# Antibody Fv mutants against a Clostridiaceae DUF3870 domain-containing protein

Target sequence: MKRNKIFVSGYAKLPGGITATEVYTEIAMTAVLDRVTGKIYEIECTLVTNTAREYIKKLLAGRNIKDIDDMVKDIADNYFGIAKKAIIASLTNCYERYILITKSGNEDK

Starting Fv, with heavy and light chains each numbered sequentially: VH: QVQLVQSGAEVKKPGASVKVSCKASGYTFTDYAMHWVRQAPGQGLEWMGYIDPEDGETKYAQNFQDRVTMTRDTSISTAYMELSRLRSDDTAVYYCARSKYMYQLLGPLLYWGQGTTVTVSS VL: DIVMSQSPSSLSASVGDRVTITCKSSQSIYDSLKGLNHLAWYQQKPGKSPKLLIYWWAILASGVPDRFSGSGSGTDFTLTISSLQPEDFATYYCQQWLDLTTFGQGTKLEIK

Predicted starting complex, target first:
């Protein structure tokens, strides 16, 4: 119903993709955000296991993309998988896109 | 509050080495790359390289590859840049600068040290 | 080796003027994965450390007045000061970080 819901994606490369024949080299962080407030309605990450995906989803959903520093710190302090840095970078990319989208109209004129 | 405090000015003769320190405070030192940038008198900014303080991994600009060594001491949150075989054209202000983003080795340089003047003269 | 070329090398302008500084990269610095250009702008006043003004070519750093703006794409980038103030006397540098890092040679802005 809300006209302010927007879809944003962020991407980052996975570290150490040397055994590359069957391993993703990138992850995507995708979110449905409130354009005005920055509230995160939905968020998902393309991690291999459901436990990892659900952990990140539960950690971030319902928070605010404008609180990027706090969310990044929580991931840094509590996620000890090989994808930690890529998760943080992809979330940061979502934030960067959000900032540009909410200030759009100046850059392409 | 993030601060980068560098060691004091140095005067060196050609052929010597100089080691500049950069003490970091107000953040987790191992989470952000530290870059070194120099500026000769009247000239522009010249990137020298970075160190990842977490594991000590470095990347150097081509022009410095054989003369620069970047190190850190995580117990005192301090990064170091050593430049060897100094020449008169190494006279410059040397800056440390922290990357903006946690865990991203390259990026915008958000926090800068005050600069260290190194003078190389015979 | 991505070369960053700034123009003009220097300029003089009056308080209240609109000022435009350009930066060109020798190859595209657009990151198709992130959807962003790897470009920043810095201000440096005499005797001081550089200060980050703009990053990701268009995002104002915290505390930077909104008279500063960044625009461009791919290889061609512009820093604009919409109404020049006396405190904007400085040298301005662009930076890329797509392939290691390089700076432009600088643009000195003198206020008359």
């Amino acid at each position: 119903m809300k006209r302010n819901k927007i879809f944003v994606s962020g991407y980052a490369k996975l570290p150490g993709g040397i055994t590359a024949t069957e391993v993703y080299t990138e992850i995507a962080m995708t979110a449905v955000l409130d354009r005005v407030t920055g509230k995160i309605y939905e968020i998902e990450c393309t991690l291999v296991t459901n436990t990892a995906r659900e952990y990140i989803k539960k950690l971030l959903a319902g928070r605010n993309i404008k609180d990027i520093d706090d969310m990044v710190k929580d991931i840094a302090d509590n996620y000890f998988g090989i994808a930690k840095k890529a998760i943080i970078a992809s979330l940061t990319n979502c934030y960067e896109r959000y900032i540009l989208i909410t200030k759009s109209g100046n850059e392409d004129k | 509050q993030v601060q980068l405090v560098q060691s004091g000015a140095e005067v060196k003769k050609p052929g010597a080495s100089v080691k500049v320190s950069c003490k970091a405070s107000g953040y987790t030192f191992t989470d952000y790359a530290m870059h070194w940038v120099r500026q000769a008198p009247g000239q522009g900014l010249e990137w020298m390289g970075y160190i990842d303080p977490e594991d000590g991994e470095t990347k150097y600009a081509q022009n410095f590859q054989d003369r620069v060594t970047m190190t850190r001491d995580t117990s005192i949150s301090t990064a170091y840049m050593e430049l060897s075989r100094l020449r008169s054209d190494d006279t410059a202000v040397y800056y440390c600068a922290r990357s903006k983003y946690m865990y991203q080795l390259l990026g915008p340089l958000l926090y800068w040290g005050q600069g260290t003047t190194v003078t190389v003269s015979s | 080796d991505i070369v960053m070329s700034q123009s003009p090398s220097s300029l003089s302008a009056s308080v209240g003027d609109r000022v435009t500084i350009t930066c060109k990269s020798s190859q595209s610095i657009y990151d198709s994965l992130k959807g962003l250009n790897h470009l920043a702008w810095y201000q440096q006043k005499p005797g001081k450390s550089p200060k980050l003004l703009i990053y990701w070519w268009a995002i104002l750093a915290s505390g930077v007045p909104d008279r500063f703006s960044g625009s461009g794409s791919g290889t061609d980038f512009t820093l604009t000061i919409s109404s020049l103030q006396p405190e904007d006397f400085a040298t301005y540098y662009c930076q890329q970080w797509l392939d290691l890092t390089t700076f432009g040679q600088g643009t000195k802005l003198e206020i008359k």

All structures and binding outcomes here are computed predictions, and none has been measured.

## Light L33N

With L33N in light CDR-L1, predicted binding is far weaker than for the starting design, which remains the baseline. Light Leu33 rests against target strand residues Tyr11, Ala12 and Glu26, whereas the mutant cannot be placed reliably on the target. Asparagine is similar in size but polar, so the loss of a hydrophobic contact is the likely cause.

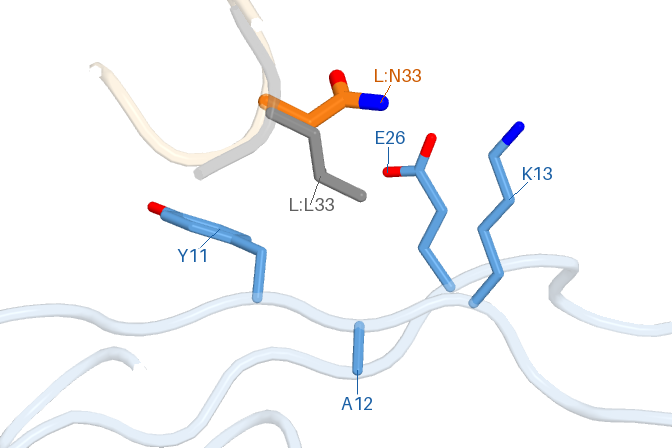
Light L33N overlaid on the baseline pose, with the old side chain in gray, the new one in orange and target Tyr11, Ala12, Lys13 and Glu26 in blue. The close-ups each come from a single predicted structure, whose polar contacts are dashed; a bond that most other predictions lack is treated as absent in the text.

## Light L33Q

The light L33Q mutant ranks far lower than the baseline and is set aside. It gives no dependable model of the complex. Glutamine reaches farther than asparagine, but its amide probably cannot replace leucine's nonpolar surface against target Tyr11 and Ala12.

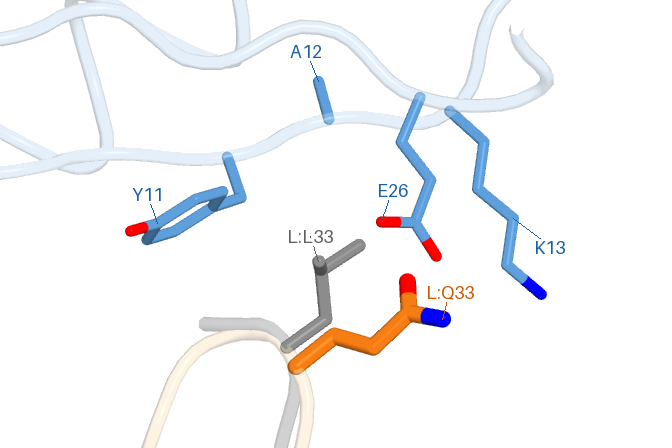
Light L33Q overlaid on the baseline pose, beside target Tyr11, Ala12, Lys13 and Glu26.

## Light L33E

Light L33E is predicted to bind far worse, so leucine stays. The binding mode is again uncertain. In leucine's place, glutamate would bring a negative charge near target Glu26, which could add repulsion to the loss of hydrophobic packing.

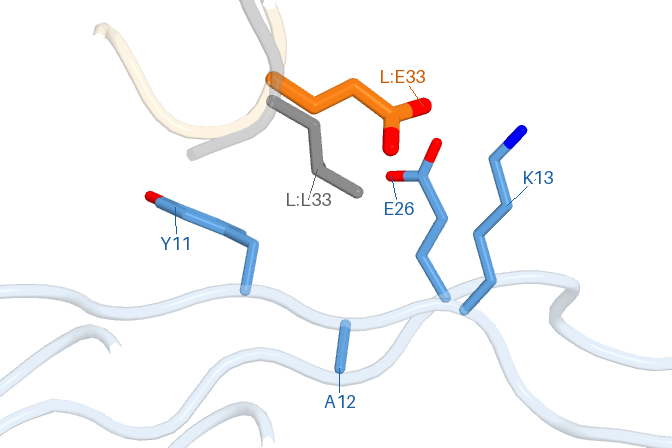
Light L33E overlaid on the baseline pose, near target Tyr11, Ala12, Lys13 and Glu26.

## Heavy D31Y

The D31Y change in heavy CDR-H1 makes predicted binding stronger and enters the baseline. Heavy Asp31 has no consistent contact with the target, while tyrosine lies against target Ala76 and hydrogen-bonds to Asp77. Heavy Met102 also gains packing against target Lys73 and Ile88. Tyrosine plausibly suits this helix because its ring covers the small alanine and its hydroxyl donates to a carboxylate that aspartate would repel.

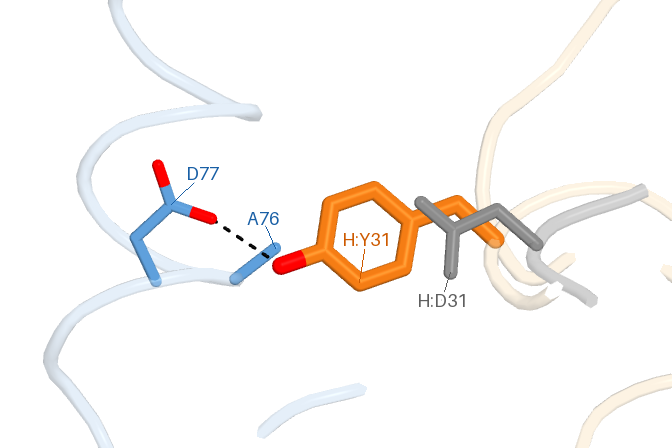
Heavy D31Y with target Ala76 and Asp77.

## Heavy S99T

Heavy S99T, in CDR-H3, ranks about level with the baseline and is not kept. Neither serine nor threonine engages the target steadily, so the added methyl group appears to have little to act on.

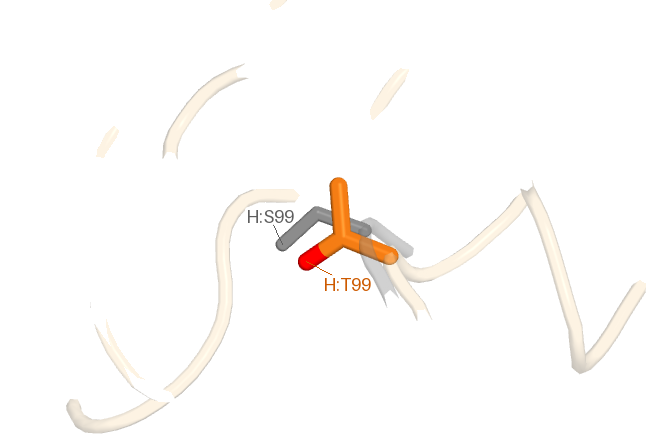
Heavy S99T, with no target residue near enough to draw.

## Light W57L

Predicted binding is essentially unchanged by W57L in light CDR-L2, and the baseline keeps tryptophan. Leucine gives up the ring's packing against target Leu100. Hydrogen bonds from light Trp56 to target Glu96 and from light Leu33 to target Arg97 also disappear, and light Ile59 trades target Ile99 for Gly105. Meanwhile, light Leu60 and Ser62 gain hydrogen bonds to target Gly105 and Asp108, respectively, which may offset the losses.

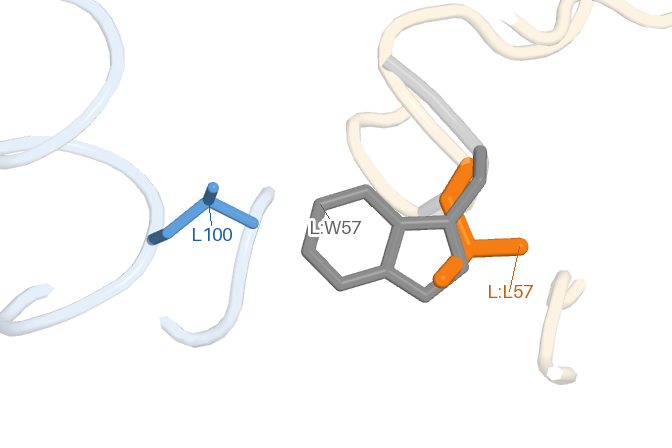
Light W57L with target Leu100.

## Heavy M102K

The M102K mutant in heavy CDR-H3 ranks far lower and is dropped. Methionine lies across target helix residues Val72, Lys73, Ala76 and Ile88, of which lysine retains only Val72. Light Leu33 also loses its contacts with target Ala12 and Arg97. A charged amine is costly to remove from water, which probably makes it a poor match for this largely nonpolar patch.

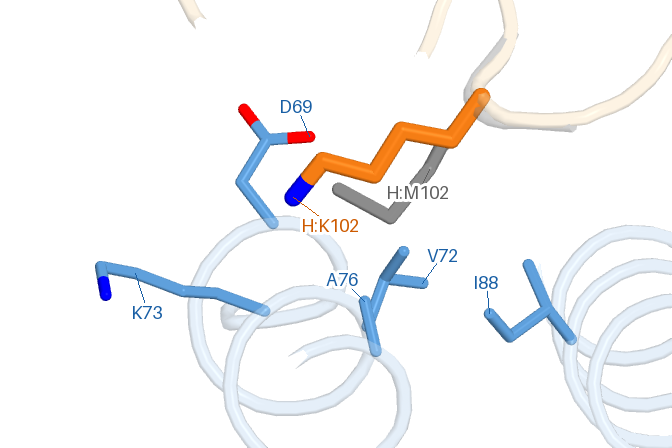
Heavy M102K among target Asp69, Val72, Lys73, Ala76 and Ile88.

## Light I59L

Light I59L, in CDR-L2, is predicted to bind about as well as the baseline, which stays as it is. Both isomers sit against target Ile99 and Leu100, suggesting that this hydrophobic contact is insensitive to where the side chain branches.

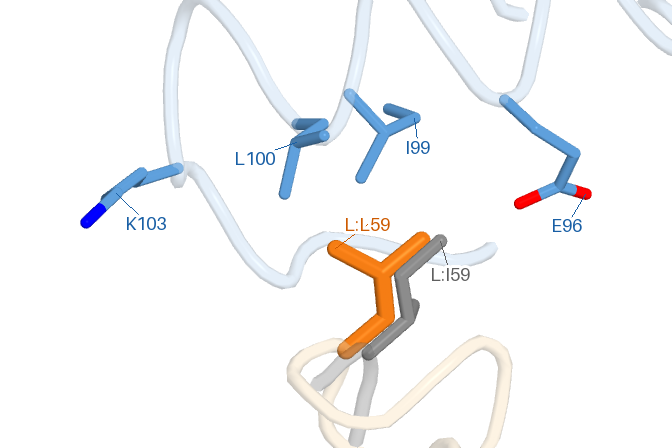
Light I59L beside target Glu96, Ile99, Leu100 and Lys103.

## Heavy Y101N

Heavy Y101N, in CDR-H3, ranks higher and joins heavy D31Y in the baseline. Tyrosine packs against target Thr92 and Glu96 and hydrogen-bonds to the latter. Asparagine keeps the Thr92 contact and the hydrogen bond without pressing on Glu96. Elsewhere, light Leu60 gains a main-chain hydrogen bond with target Gly105 and contact with Asn106. The smaller polar residue may let the Fv settle more comfortably against the helix and the loop beyond it.

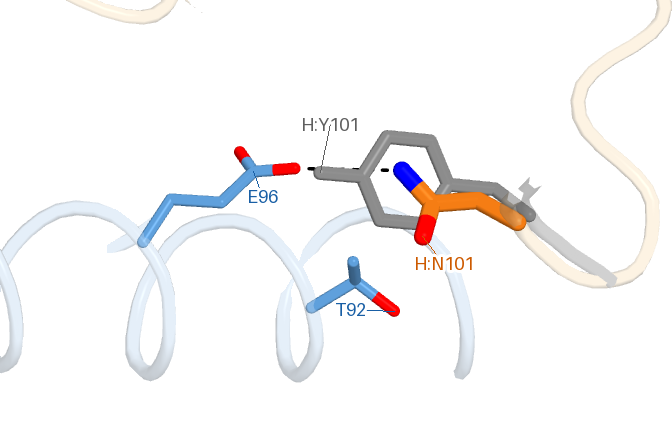
Heavy Y101N with target Thr92 and Glu96.

## Light A58Y

Predicted binding is far weaker with A58Y in light CDR-L2, so alanine is retained. Alanine only grazes target Leu100 and Gly105. Tyrosine presses against these as well as Ser104 and Asn106, and the Fv moves on the target.

Heavy Tyr31 slides from target Ala76 to Lys73, and heavy Lys100 loses its salt bridge to target Glu107. Heavy Glu54 switches from target Lys85 to Lys84, leaving Lys85 to heavy Asp52. The ring seems to make room for itself by displacing a better overall arrangement.

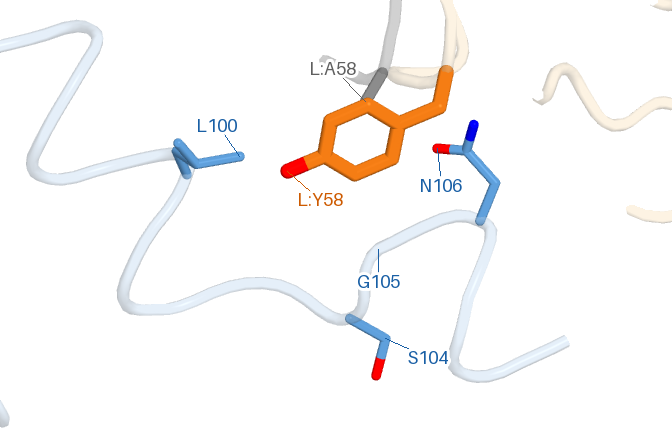
Light A58Y with target Leu100, Ser104, Gly105 and Asn106.

## Light A61L

The A61L change in light CDR-L2 leaves the ranking about the same and is not carried forward. Alanine brushes target Asn106 and Glu107, while leucine finds no lasting contact. Target Glu107 also loses its salt bridge with heavy Lys100 and its hydrogen bond and packing with light Tyr55. The contacts do not explain why these losses cost so little.

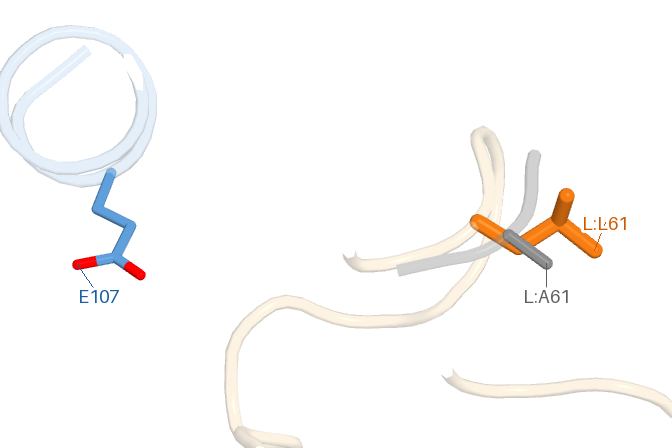
Light A61L near target Glu107.

## Heavy M102Y

Heavy M102Y is predicted to bind worse, and methionine stays. Tyrosine still meets target Val72, Lys73 and Ala76 but misses Ile88, and heavy Asn101 loses its hydrogen bond to target Glu96. A rigid, flat ring probably follows this surface less closely than a flexible aliphatic chain.

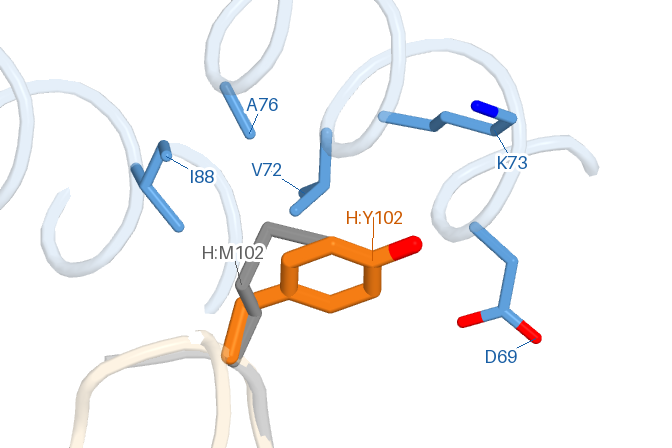
Heavy M102Y among target Asp69, Val72, Lys73, Ala76 and Ile88.

## Heavy Y103Q

With Y103Q in heavy CDR-H3, the mutant ranks lower and is not adopted. Tyrosine lies against target Lys84, Lys85 and Ile88, and glutamine lets go of Lys84. Also lost are the packing of heavy Met102 against target Ile88 and the hydrogen bonds of heavy Asn101 and light Leu33 to target Glu96 and Arg97, respectively.

New salt bridges from heavy Asp52 and Glu54 to the target lysines, plus contact between heavy Gln104 and target Ala89, apparently fail to compensate. The ring likely matters as a broad surface for the lysines' hydrocarbon stems.

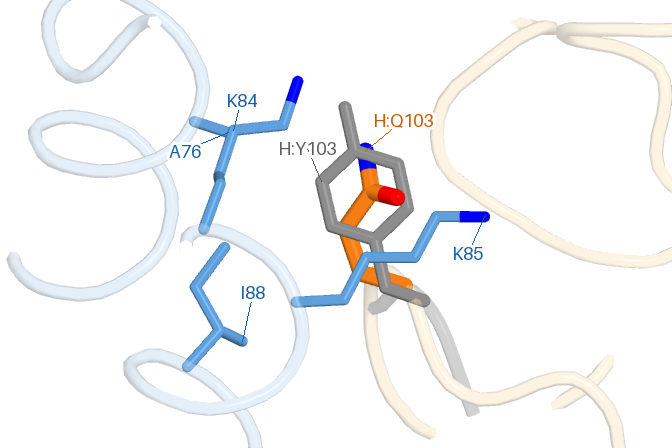
Heavy Y103Q with target Ala76, Lys84, Lys85 and Ile88.

## Light H38A

Light H38A, in CDR-L1, is predicted to bind better and becomes part of the baseline. Neither histidine nor alanine holds a contact with the target. Heavy Gln104 gains packing against target Ala89, while the backbone hydrogen bond between light Leu33 and target Arg97 is lost. The effect is presumably indirect, perhaps through extra room for neighboring loops, but the contacts leave the cause open.

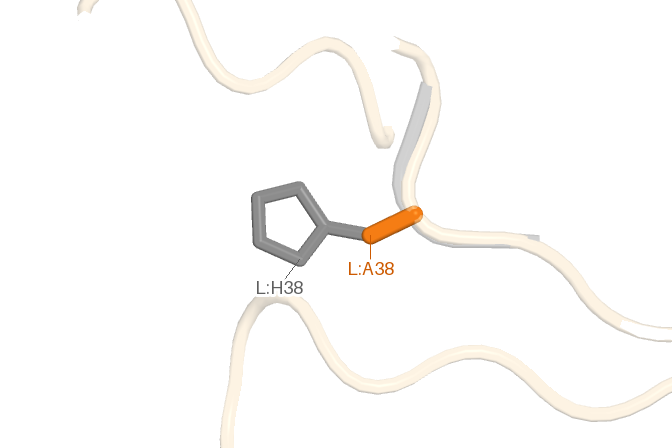
Light H38A, with no target residue within drawing range.

## Heavy M102L

Heavy M102L makes no real difference to predicted binding, and the baseline keeps methionine. Leucine covers the same target residues: Val72, Lys73, Ala76 and Ile88. Taken with the lysine and tyrosine mutants, this suggests that the site favors an uncharged aliphatic side chain able to reach Ile88.

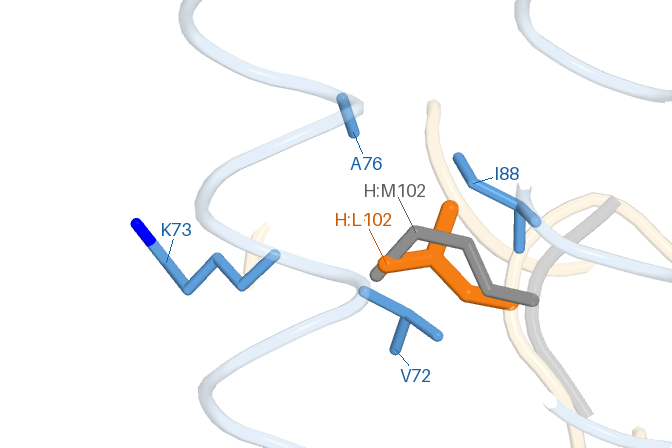
Heavy M102L among target Val72, Lys73, Ala76 and Ile88.

## Light L33I

The light L33I mutant ranks roughly alongside the baseline and does not replace it. Isoleucine preserves leucine's contacts with target Tyr11, Ala12, Lys13 and Glu26, although heavy Gln104 leaves target Ala89 and light Lys34 loses its backbone hydrogen bond to target Arg97. The contrast with asparagine, glutamine and glutamate points to hydrophobicity mattering more here than exact shape.

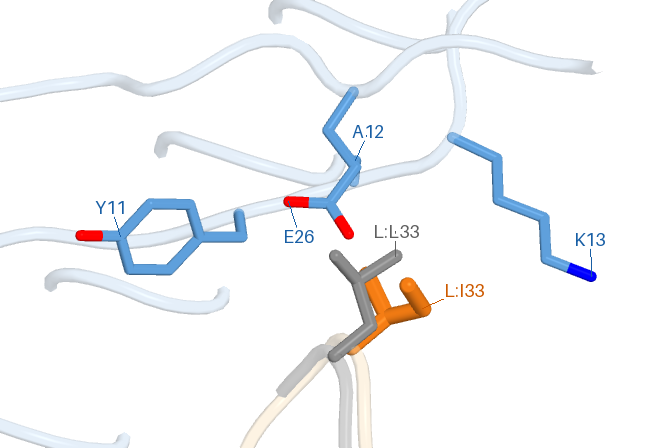
Light L33I with target Tyr11, Ala12, Lys13 and Glu26.

## Heavy Y103R

Heavy Y103R gives far weaker predicted binding, so tyrosine remains. Of the ring's packing partners, arginine keeps only target Ile88, and its positive charge sits close to target Lys85. The salt bridge from heavy Lys100 to target Glu107 breaks, heavy Gln104 parts from target Ala89, and light Leu36 from target Glu96. Charge repulsion on top of lost packing could explain why the penalty is larger than with neutral glutamine.

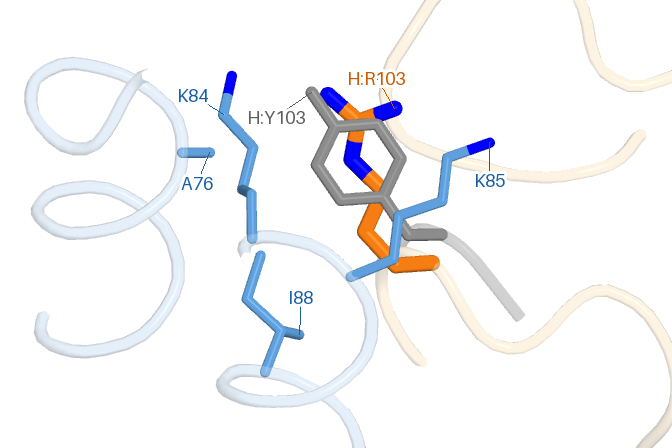
Heavy Y103R with target Ala76, Lys84, Lys85 and Ile88.

## Heavy D31Y/Y101N with light H38A

The best design overall carries heavy D31Y/Y101N and light H38A. It ranks far higher than the start, and its interface is predicted with confidence.

Final Fv: VH: QVQLVQSGAEVKKPGASVKVSCKASGYTFTYYAMHWVRQAPGQGLEWMGYIDPEDGETKYAQNFQDRVTMTRDTSISTAYMELSRLRSDDTAVYYCARSKNMYQLLGPLLYWGQGTTVTVSS VL: DIVMSQSPSSLSASVGDRVTITCKSSQSIYDSLKGLNALAWYQQKPGKSPKLLIYWWAILASGVPDRFSGSGSGTDFTLTISSLQPEDFATYYCQQWLDLTTFGQGTKLEIK

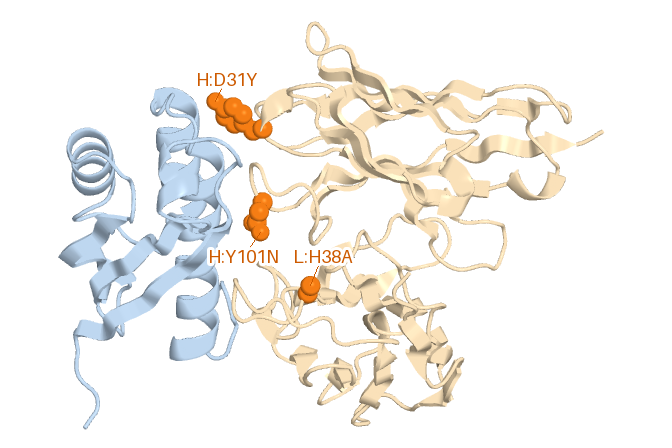
The final complex, with the target in pale blue, the Fv in pale orange and the side chains from heavy D31Y/Y101N and light H38A as orange spheres.

## What the predictions favor against this target

The predictions favor aliphatic side chains at two sensitive sites: leucine or isoleucine at light 33, against the target strands around Tyr11 and Ala12, and methionine or leucine at heavy 102, against target Val72, Ala76 and Ile88. Tyrosine is preferred at heavy 103, along target Lys84 and Lys85, and at heavy 31, where it reaches target Ala76 and Asp77. Smaller residues do better at heavy 101 (asparagine, beside target Thr92) and, probably indirectly, at light 38 (alanine).

Around this core, heavy Glu54 and Lys100 pair with target Lys85 and Glu107, respectively. Light CDR-L2 follows the target from Glu96 to Asp108 and tolerates leucine at positions 57, 59 and 61 without gaining from it.

The predictions argue against amide or acidic side chains at light 33, positive charge at heavy 102 or 103, tyrosine at heavy 102, glutamine at heavy 103, and a bulky ring in place of light Ala58.